# Reading a nanobody interface on a RelE/ParE family toxin

The starting design is a 125-residue nanobody whose three binding loops rest against helices and a short strand of its target, a type II toxin-antitoxin system RelE/ParE family toxin from an unclassified Bartonella. All structures here are predicted, and every binding verdict is computed from them rather than measured.

Target sequence: MAYQLTPQAEQDLEEIWHFGAQTWSENQADKYLDELVSVFELISIMPNLAPLRHNFEPPVHIHVHHQHVIIYNLVGENIVIIRILGGKQNWPVLLKELDF

Starting design: DVQLVESGGGLVQPGGSLRLSCAASGRTHRIRSIGWFRQAPGKEREFVVAIRWRSGTIDAVSLEGRFTISRDNAKNTVYLQINSLRPEDTAVYYCASRNRFRGGNSPNPENYAYWGQGTLVTVSS

In silico complex, binder last:
């Protein structure tokens, strides 16, 4: 099973990188992105690592890694990373704005 | 987005060595891994080895220890050292990048988003 990011998740990852690069360093930002990619790969191996949450429409899987929430679903034989949001954001409200 | 340029190919005698270079530019923060592939005339493209872009750890290996991959962080360049060259090593060598937006198997060329134009290595007596 492989993973892919939605365009919004790609934007989320870019923003995480830019924030990290501005706050600490490009090297630290790159290291954190590598950590997130390792989590995406883990999800691809174990897609039910986080349970499906039915209180969202449509239901989504939600995995927490450090200060971020990784929101994903299974589409066919692939993992789709829908969003990568800050843990302090009101991500349940933000998810209700998704149109996928 | 990401541009890759190979260099260092040429004509060498059996038993010789070459170091190929893959220089990356553009949005290099998108790079997850750089891989080397080769394609001999009339054959399918063959995976050689890949390296994680920032950590420098080996991502995957297909061919044995005559091929050594390394990275120069300061130059955004990945190297492929080929030792004890044999006539069967004659091929066009390509570097390719996997980005962070799509996963999959490292040896599978379909998982590589950006490719260089290739550098020819010819091993002849």
């Amino acid at each position: 099973m492989a993973y892919q990011l939605t365009p919004q998740a790609e934007q989320d990852l870019e923003e995480i990188w830019h924030f990290g690069a501005q706050t600490w360093s490009e090297n630290q930002a790159d290291k954190y992105l590598d950590e997130l990619v390792s989590v995406f790969e883990l999800i691809s191996i174990m897609p039910n690592l986080a349970p499906l949450r039915h209180n969202f429409e449509p239901p989504v899987h939600i995995h927490v890694h450090h200060q971020h929430v990784i929101i994903y679903n299974l589409v066919g034989e692939n993992i789709v990373i829908i969003r990568i949001l800050g843990g302090k954001q009101n991500w349940p409200v933000l998810l209700k704005e998704l149109d996928f | 987005d990401v541009q890759l340029v190979e260099s260092g190919g040429g004509l060498v005698q059996p038993g010789g060595s070459l170091r190929l270079s893959c220089a990356a530019s553009g949005r290099t923060h998108r790079i997850r891994s750089i891989g080397w592939f080769r394609q001999a005339p009339g054959k399918e493209r063959e995976f050689v080895v890949a390296i994680r872009w920032r950590s420098g750890t080996i991502d995957a290996v297909s061919l044995e220890g005559r091929f050594t991959i390394s990275r120069d962080n300061a130059k955004n360049t990945v190297y492929l050292q080929i030792n004890s060259l044999r006539p069967e090593d004659t091929a066009v060598y390509y570097c390719a990048s996997r980005n962070r937006f799509r996963g999959g198997n490292s040896p599978n060329p379909e998982n590589y988003a950006y490719w260089g134009q290739g550098t020819l290595v010819t091993v002849s007596s």

Numbering runs sequentially along each chain, without an antibody scheme, and residues belong to the binder unless marked as the target's.

In CDR1, H29 touches target E14 and W17, R30 forms a salt bridge with target E14, and R32 reaches target V37 and E41. In CDR2, R52 and R54 pair with target E41 and D30, respectively. In CDR3, R100 lies across target L33 and V37 and pairs with target D34, while F101 nestles among target L5, E10 and L13. This loop's backbone also hydrogen-bonds to the target strand at Y3 and L5.

1. Is the interaction likely to be reinforced by F to K at position 101 and G to R at position 104? Prediction: no, likely undermined. The variant has no reliable pose. Lysine puts a charge where a ring met target L5 and L13, a plausible cost, though the bulk added near target A2 at position 104 may also matter.

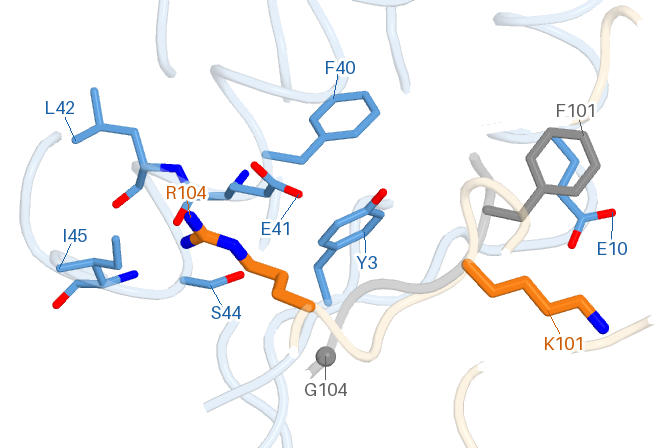
F to K at position 101 and G to R at position 104, overlaid on the earlier pose near target Y3, E10 and E41, with old side chains gray, new ones orange and target residues blue. Dashes in these pictures mark polar contacts in a single prediction; the discussion ignores those that don't recur across predictions.

2. With R to H at position 100 and F to Y at position 101, should the variant bind less or more avidly than the best design so far? Prediction: less avidly. Its placement is uncertain. Histidine, shorter and mostly neutral, probably cannot replace arginine's salt bridge to target D34, while tyrosine brings a hydroxyl to a partly greasy site.

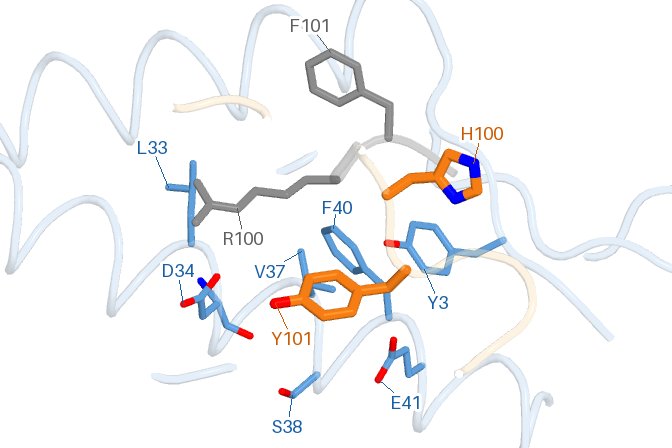
R to H at position 100 and F to Y at position 101, overlaid near target L33, D34 and V37.

3. Would passing over H to D at position 29 and F to L at position 101 mean missing a better binder? Prediction: no, binding declines. No dependable pose emerges. Aspartate may repel target E14, which histidine hydrogen-bonded, and leucine offers target L5 and L13 less surface than the ring does.

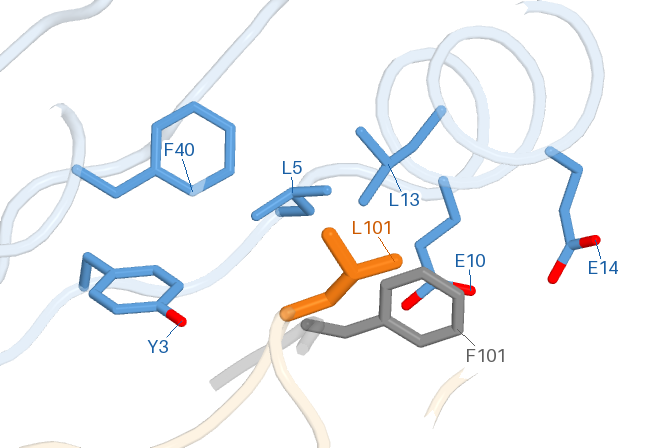
F to L at position 101, overlaid near target L5, E10 and L13.

4. Are N to G at position 99 and G to V at position 103 likely to strengthen binding? Prediction: no, they probably weaken it. N99 has no lasting contact, whereas G103 bonds backbone to backbone with target Y3. Both substitutions could alter the loop's shape, but without a trustworthy pose the cause stays open.

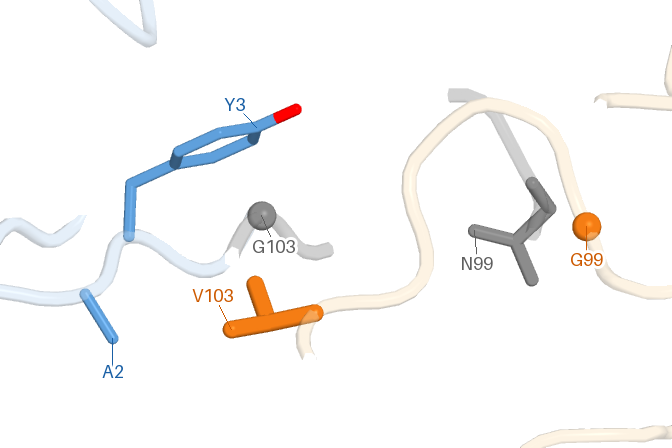
N to G at position 99 and G to V at position 103, with target A2 and Y3.

5. Does computed binding rise after H to R at position 29 and R to S at position 100? Prediction: no, it falls. The variant cannot be placed with confidence. Serine seems too short to span target L33, D34 and V37, and arginine may fit against target W17 less neatly than histidine.

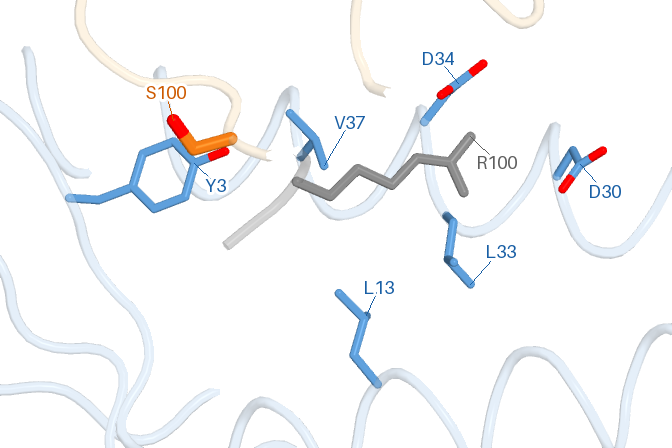
R to S at position 100, overlaid near target L33, D34 and V37.

6. Are R to L at position 32 and R to Y at position 102 likely to reinforce the interaction? Prediction: yes, likely reinforced. L32 gives up the salt bridge to target E41 but stays against target V37, a natural partner for leucine. Y102 settles onto target Q4, which arginine only grazed. Together these apparently outweigh the packing lost between H29 and target E14 and between F101 and target L5. Both substitutions are carried forward.

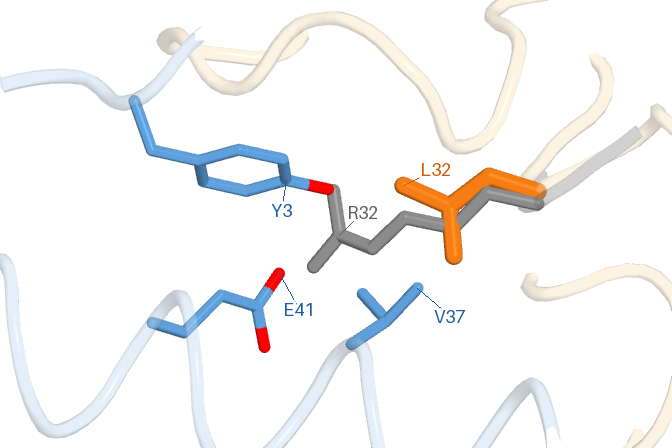
R to L at position 32, with target Y3, V37 and E41.

7. Should F to W at position 101 and Y to M at position 102 make the nanobody bind less or more avidly? Prediction: less avidly. Tryptophan touches target L5 and hydrogen-bonds to the backbone of target E10, but the backbone bond to target L5 disappears. Methionine leaves target Q4 and merely brushes target Y3. A looser hold on the strand may be responsible.

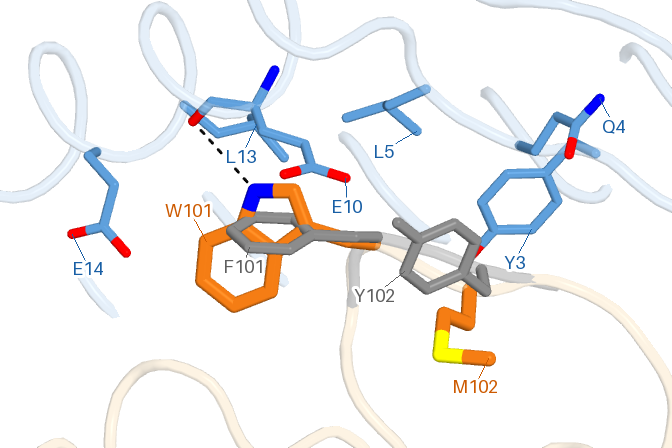
F to W at position 101 and Y to M at position 102, with target Q4, L5 and E10.

8. Would skipping H to K at position 29 and R to H at position 30 mean overlooking a better binder? Prediction: no, binding declines. Neither new residue keeps a stable contact, so their links to target E14 and W17 vanish. CDR2 gains bonds to target D34 and S38, while R100 loses its bridge to target D34. Simply having a positive charge in this stretch seems insufficient.

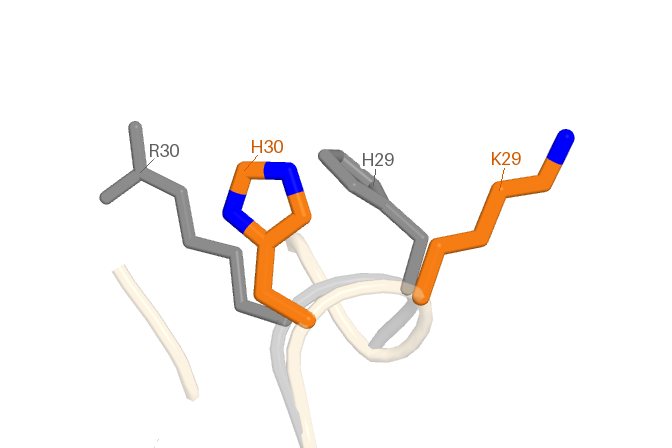
H to K at position 29 and R to H at position 30, with the old binder overlaid on the new pose.

9. Are Y to R at position 102 and G to P at position 103 likely to strengthen binding? Prediction: no, they probably weaken it. Arginine loses tyrosine's contact with target Q4. Proline, which has no backbone NH, leans on target Y3 without glycine's hydrogen bond, and F101 loses its backbone bond to target L5. The strand contacts seem to go without adequate replacement.

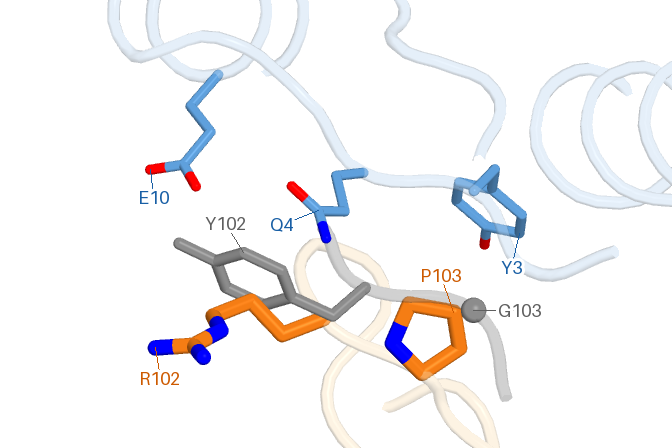
Y to R at position 102 and G to P at position 103, with target Y3 and Q4.

10. Is the interaction likely to be reinforced by R to D at position 52 and R to L at position 54? Prediction: no, likely undermined. Aspartate loses the salt bridge to target E41, and leucine touches target D30 but no longer target D34. The binder shifts, taking L32 and R100 off target V37. A more negative CDR2 probably suits this acidic surface poorly.

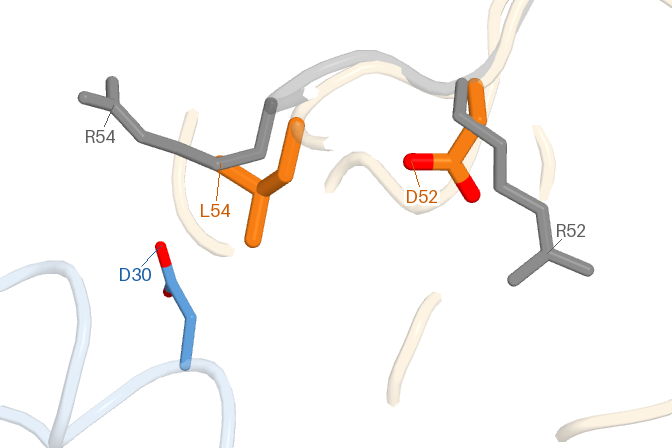
R to D at position 52 and R to L at position 54, overlaid near target D30.

11. With G to P at position 103 and P to R at position 107, should the variant bind less or more avidly? Prediction: more avidly. The binder repositions, and P103 trades the backbone bond to target Y3 for nonpolar contact with target V37, which L32 leaves. R52 releases target E41, but R54 gains a salt bridge to target E26 and H29 regains packing against target E14. Position 107 has no stable contact before or after, though it may contribute through charge or loop shape. Proline also appears in variant 9, so its value seems to depend on its company. Both substitutions are kept.

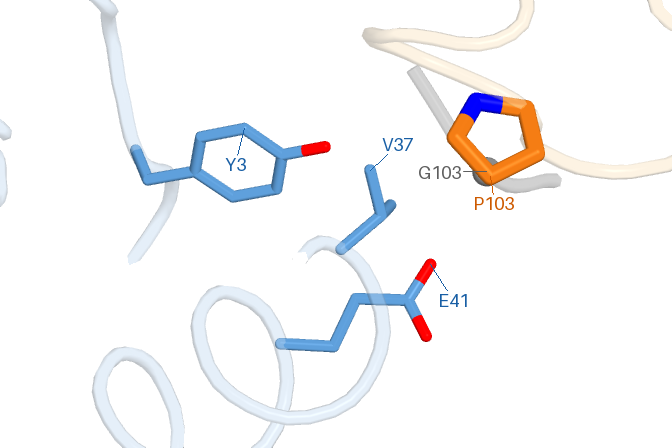
G to P at position 103, overlaid near target Y3, V37 and E41.

12. Would leaving out H to R at position 29 and Y to V at position 102 mean missing a better binder? Prediction: no, binding declines sharply. No credible pose remains. In the best design so far, Y102 lies along target Y3, Q4 and L5 and hydrogen-bonds to the strand's backbone, a role valine is unlikely to fill. Arginine may also disturb the fit at target E14 and W17.

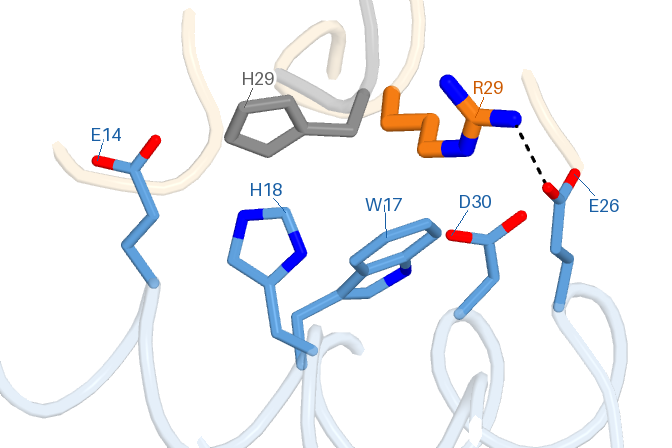
H to R at position 29, with target E14, W17 and H18.

13. Are N to D at position 99 and S to P at position 106 likely to strengthen binding? Prediction: yes, likely. Neither position holds the target before or after, and the only gain is F101 resting against target E14, so the contacts explain little. The pair may steady CDR3 in a useful shape. Both join the best design so far.

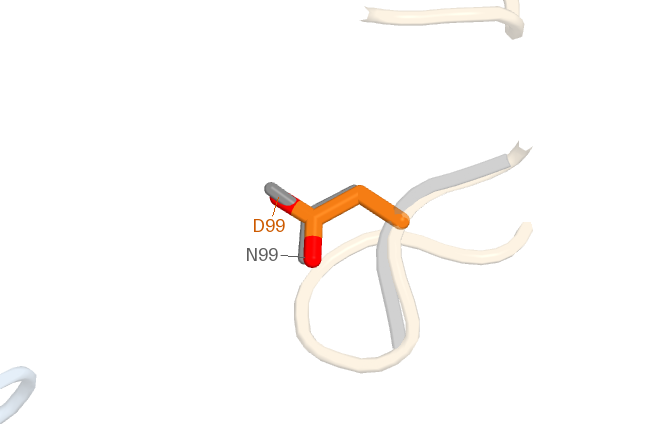
Close-up of N to D at position 99.

14. Does computed binding rise after H to F at position 29 and R to Q at position 100? Prediction: no, it falls steeply. Phenylalanine still touches target E14 and W17 but cannot make histidine's hydrogen bond. Neutral glutamine keeps target L33 but loses the salt bridges to target D30 and D34. The binder moves, R54 leaves target E26, and a restored bridge from R52 to target E41 apparently cannot compensate.

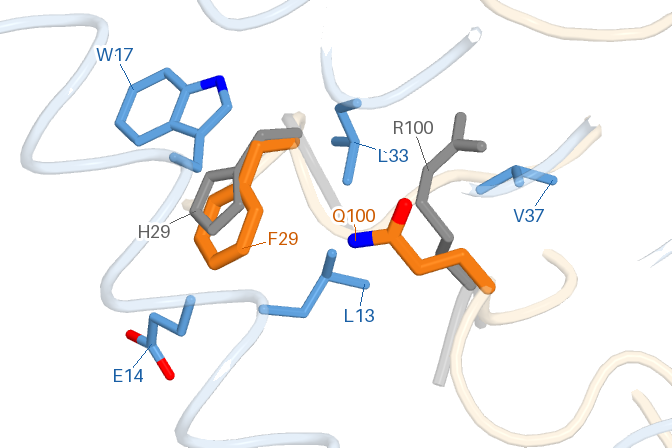
H to F at position 29 and R to Q at position 100, overlaid near target E14, W17 and L33.

15. Are F to Y at position 101 and Y to M at position 102 likely to reinforce the interaction? Prediction: no, likely severely undermined. Y101 gains a hydrogen bond to target E14 but loses target Y3 and L33, and methionine gives up tyrosine's hold on the strand. R54 also parts from target E26, suggesting that the disturbance spreads beyond CDR3.

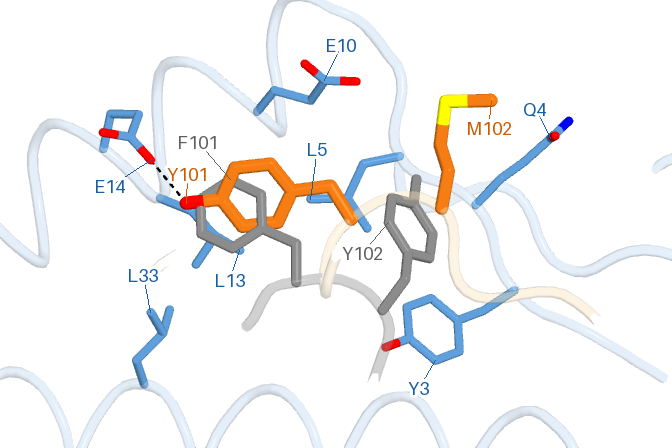
F to Y at position 101 and Y to M at position 102, with target Y3, L5 and E14.

16. Should H to L at position 29 and R to K at position 100 make the nanobody bind less or more avidly? Prediction: far less avidly. Leucine keeps target W17 but loses target E14. Lysine bridges to target D34 alone, whereas arginine's broad charged tip also reaches target D30. In the shifted pose, R30 loses target E10 and R54 loses target E26, which probably outweighs new bonds elsewhere.

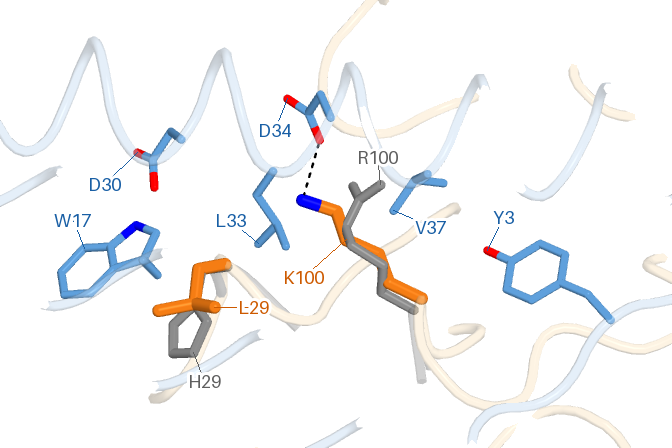
H to L at position 29 and R to K at position 100, overlaid near target W17, D30 and D34.

17. Would setting aside R to K at position 54 and R to V at position 100 mean missing a better binder? Prediction: no, binding declines greatly. The pose is unresolved. Valine cannot form salt bridges with target D30 and D34, and lysine may span target E26 and D30 less well than arginine.

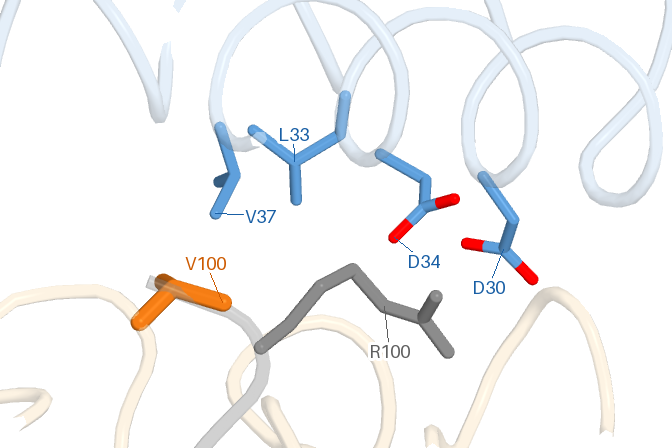
R to V at position 100, with target D30, L33 and D34.

18. Are R to L at position 30 and F to Y at position 101 likely to strengthen binding? Prediction: no, they probably weaken it. Leucine forfeits the salt bridges to target E10 and E14. Tyrosine preserves most of phenylalanine's contacts, though both it and H29 stop packing against target E14. The missing charge is a plausible cause, but its effect is not isolated.

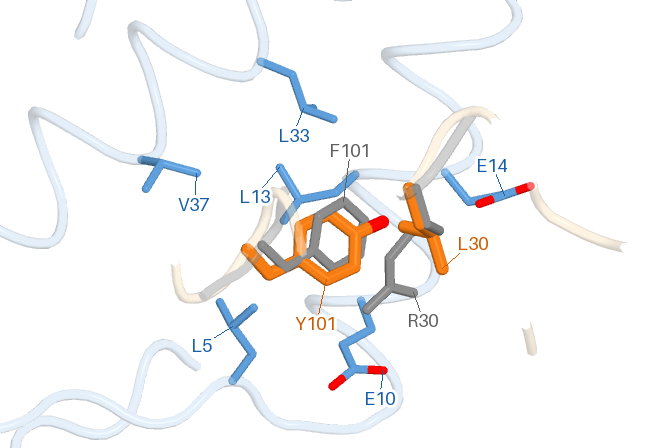
R to L at position 30 and F to Y at position 101, with target E10, L13 and E14.

19. Does computed binding rise after R to Y at position 30 and R to F at position 100? Prediction: no, it falls a long way. No convincing pose is found. Uncharged rings replace arginines that pair with target E10, E14, D30 and D34, probably removing much of the attraction to both acidic patches.

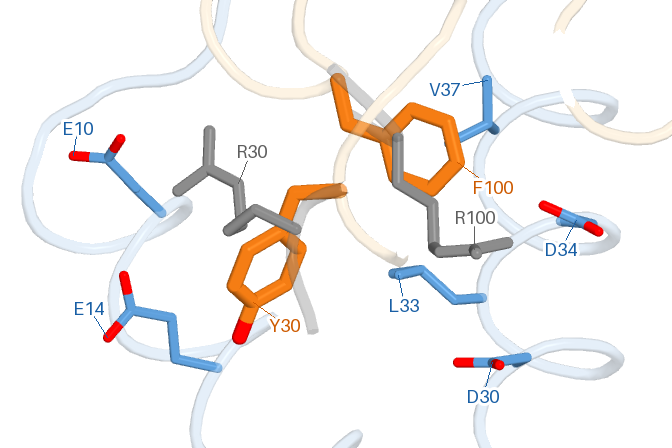
R to Y at position 30 and R to F at position 100, with target E10, E14, D30 and D34.

The best design overall is variant 13, predicted to bind far better than the start, with a moderately confident interface. It carries R to L at position 32, N to D at position 99, R to Y at position 102, G to P at position 103, S to P at position 106 and P to R at position 107.

Final design: DVQLVESGGGLVQPGGSLRLSCAASGRTHRILSIGWFRQAPGKEREFVVAIRWRSGTIDAVSLEGRFTISRDNAKNTVYLQINSLRPEDTAVYYCASRDRFYPGNPRNPENYAYWGQGTLVTVSS

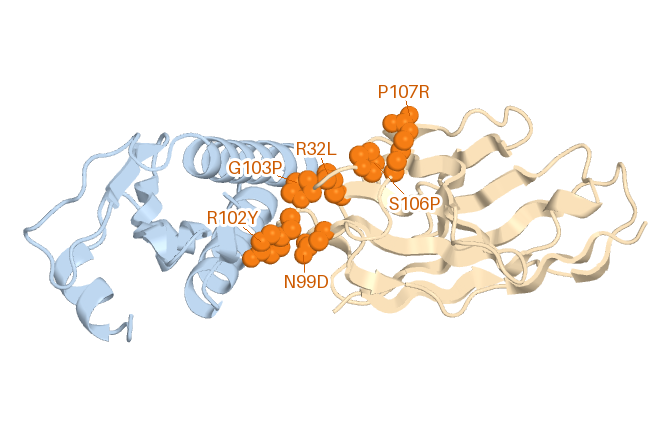
The whole final complex, with the target pale blue, the binder pale orange and side chains that differ from the start as orange spheres.

For this target, the predictions favor arginines facing the acidic helices: R27 at target E14, R30 at target E10 and E14, R54 at target E26 and D30, and R100 at target D30 and D34. At position 29 they favor histidine, which both lies against target W17 and hydrogen-bonds to target E14.

On the nonpolar surface they favor rings: phenylalanine at 101 among target L5, L13 and L33, tyrosine at 102 along the target strand, and, alongside Y102 and R107, proline at 103 against target V37. Salt bridges to target E41 appear dispensable, and loop positions that never hold the target can still matter.

The predictions argue against stripping positive charge from positions 30, 54 and 100, replacing H29 or Y102, or exchanging F101 even for another aromatic residue. Because every variant changes two positions, these preferences are inferred from pairs and remain tentative for any single residue.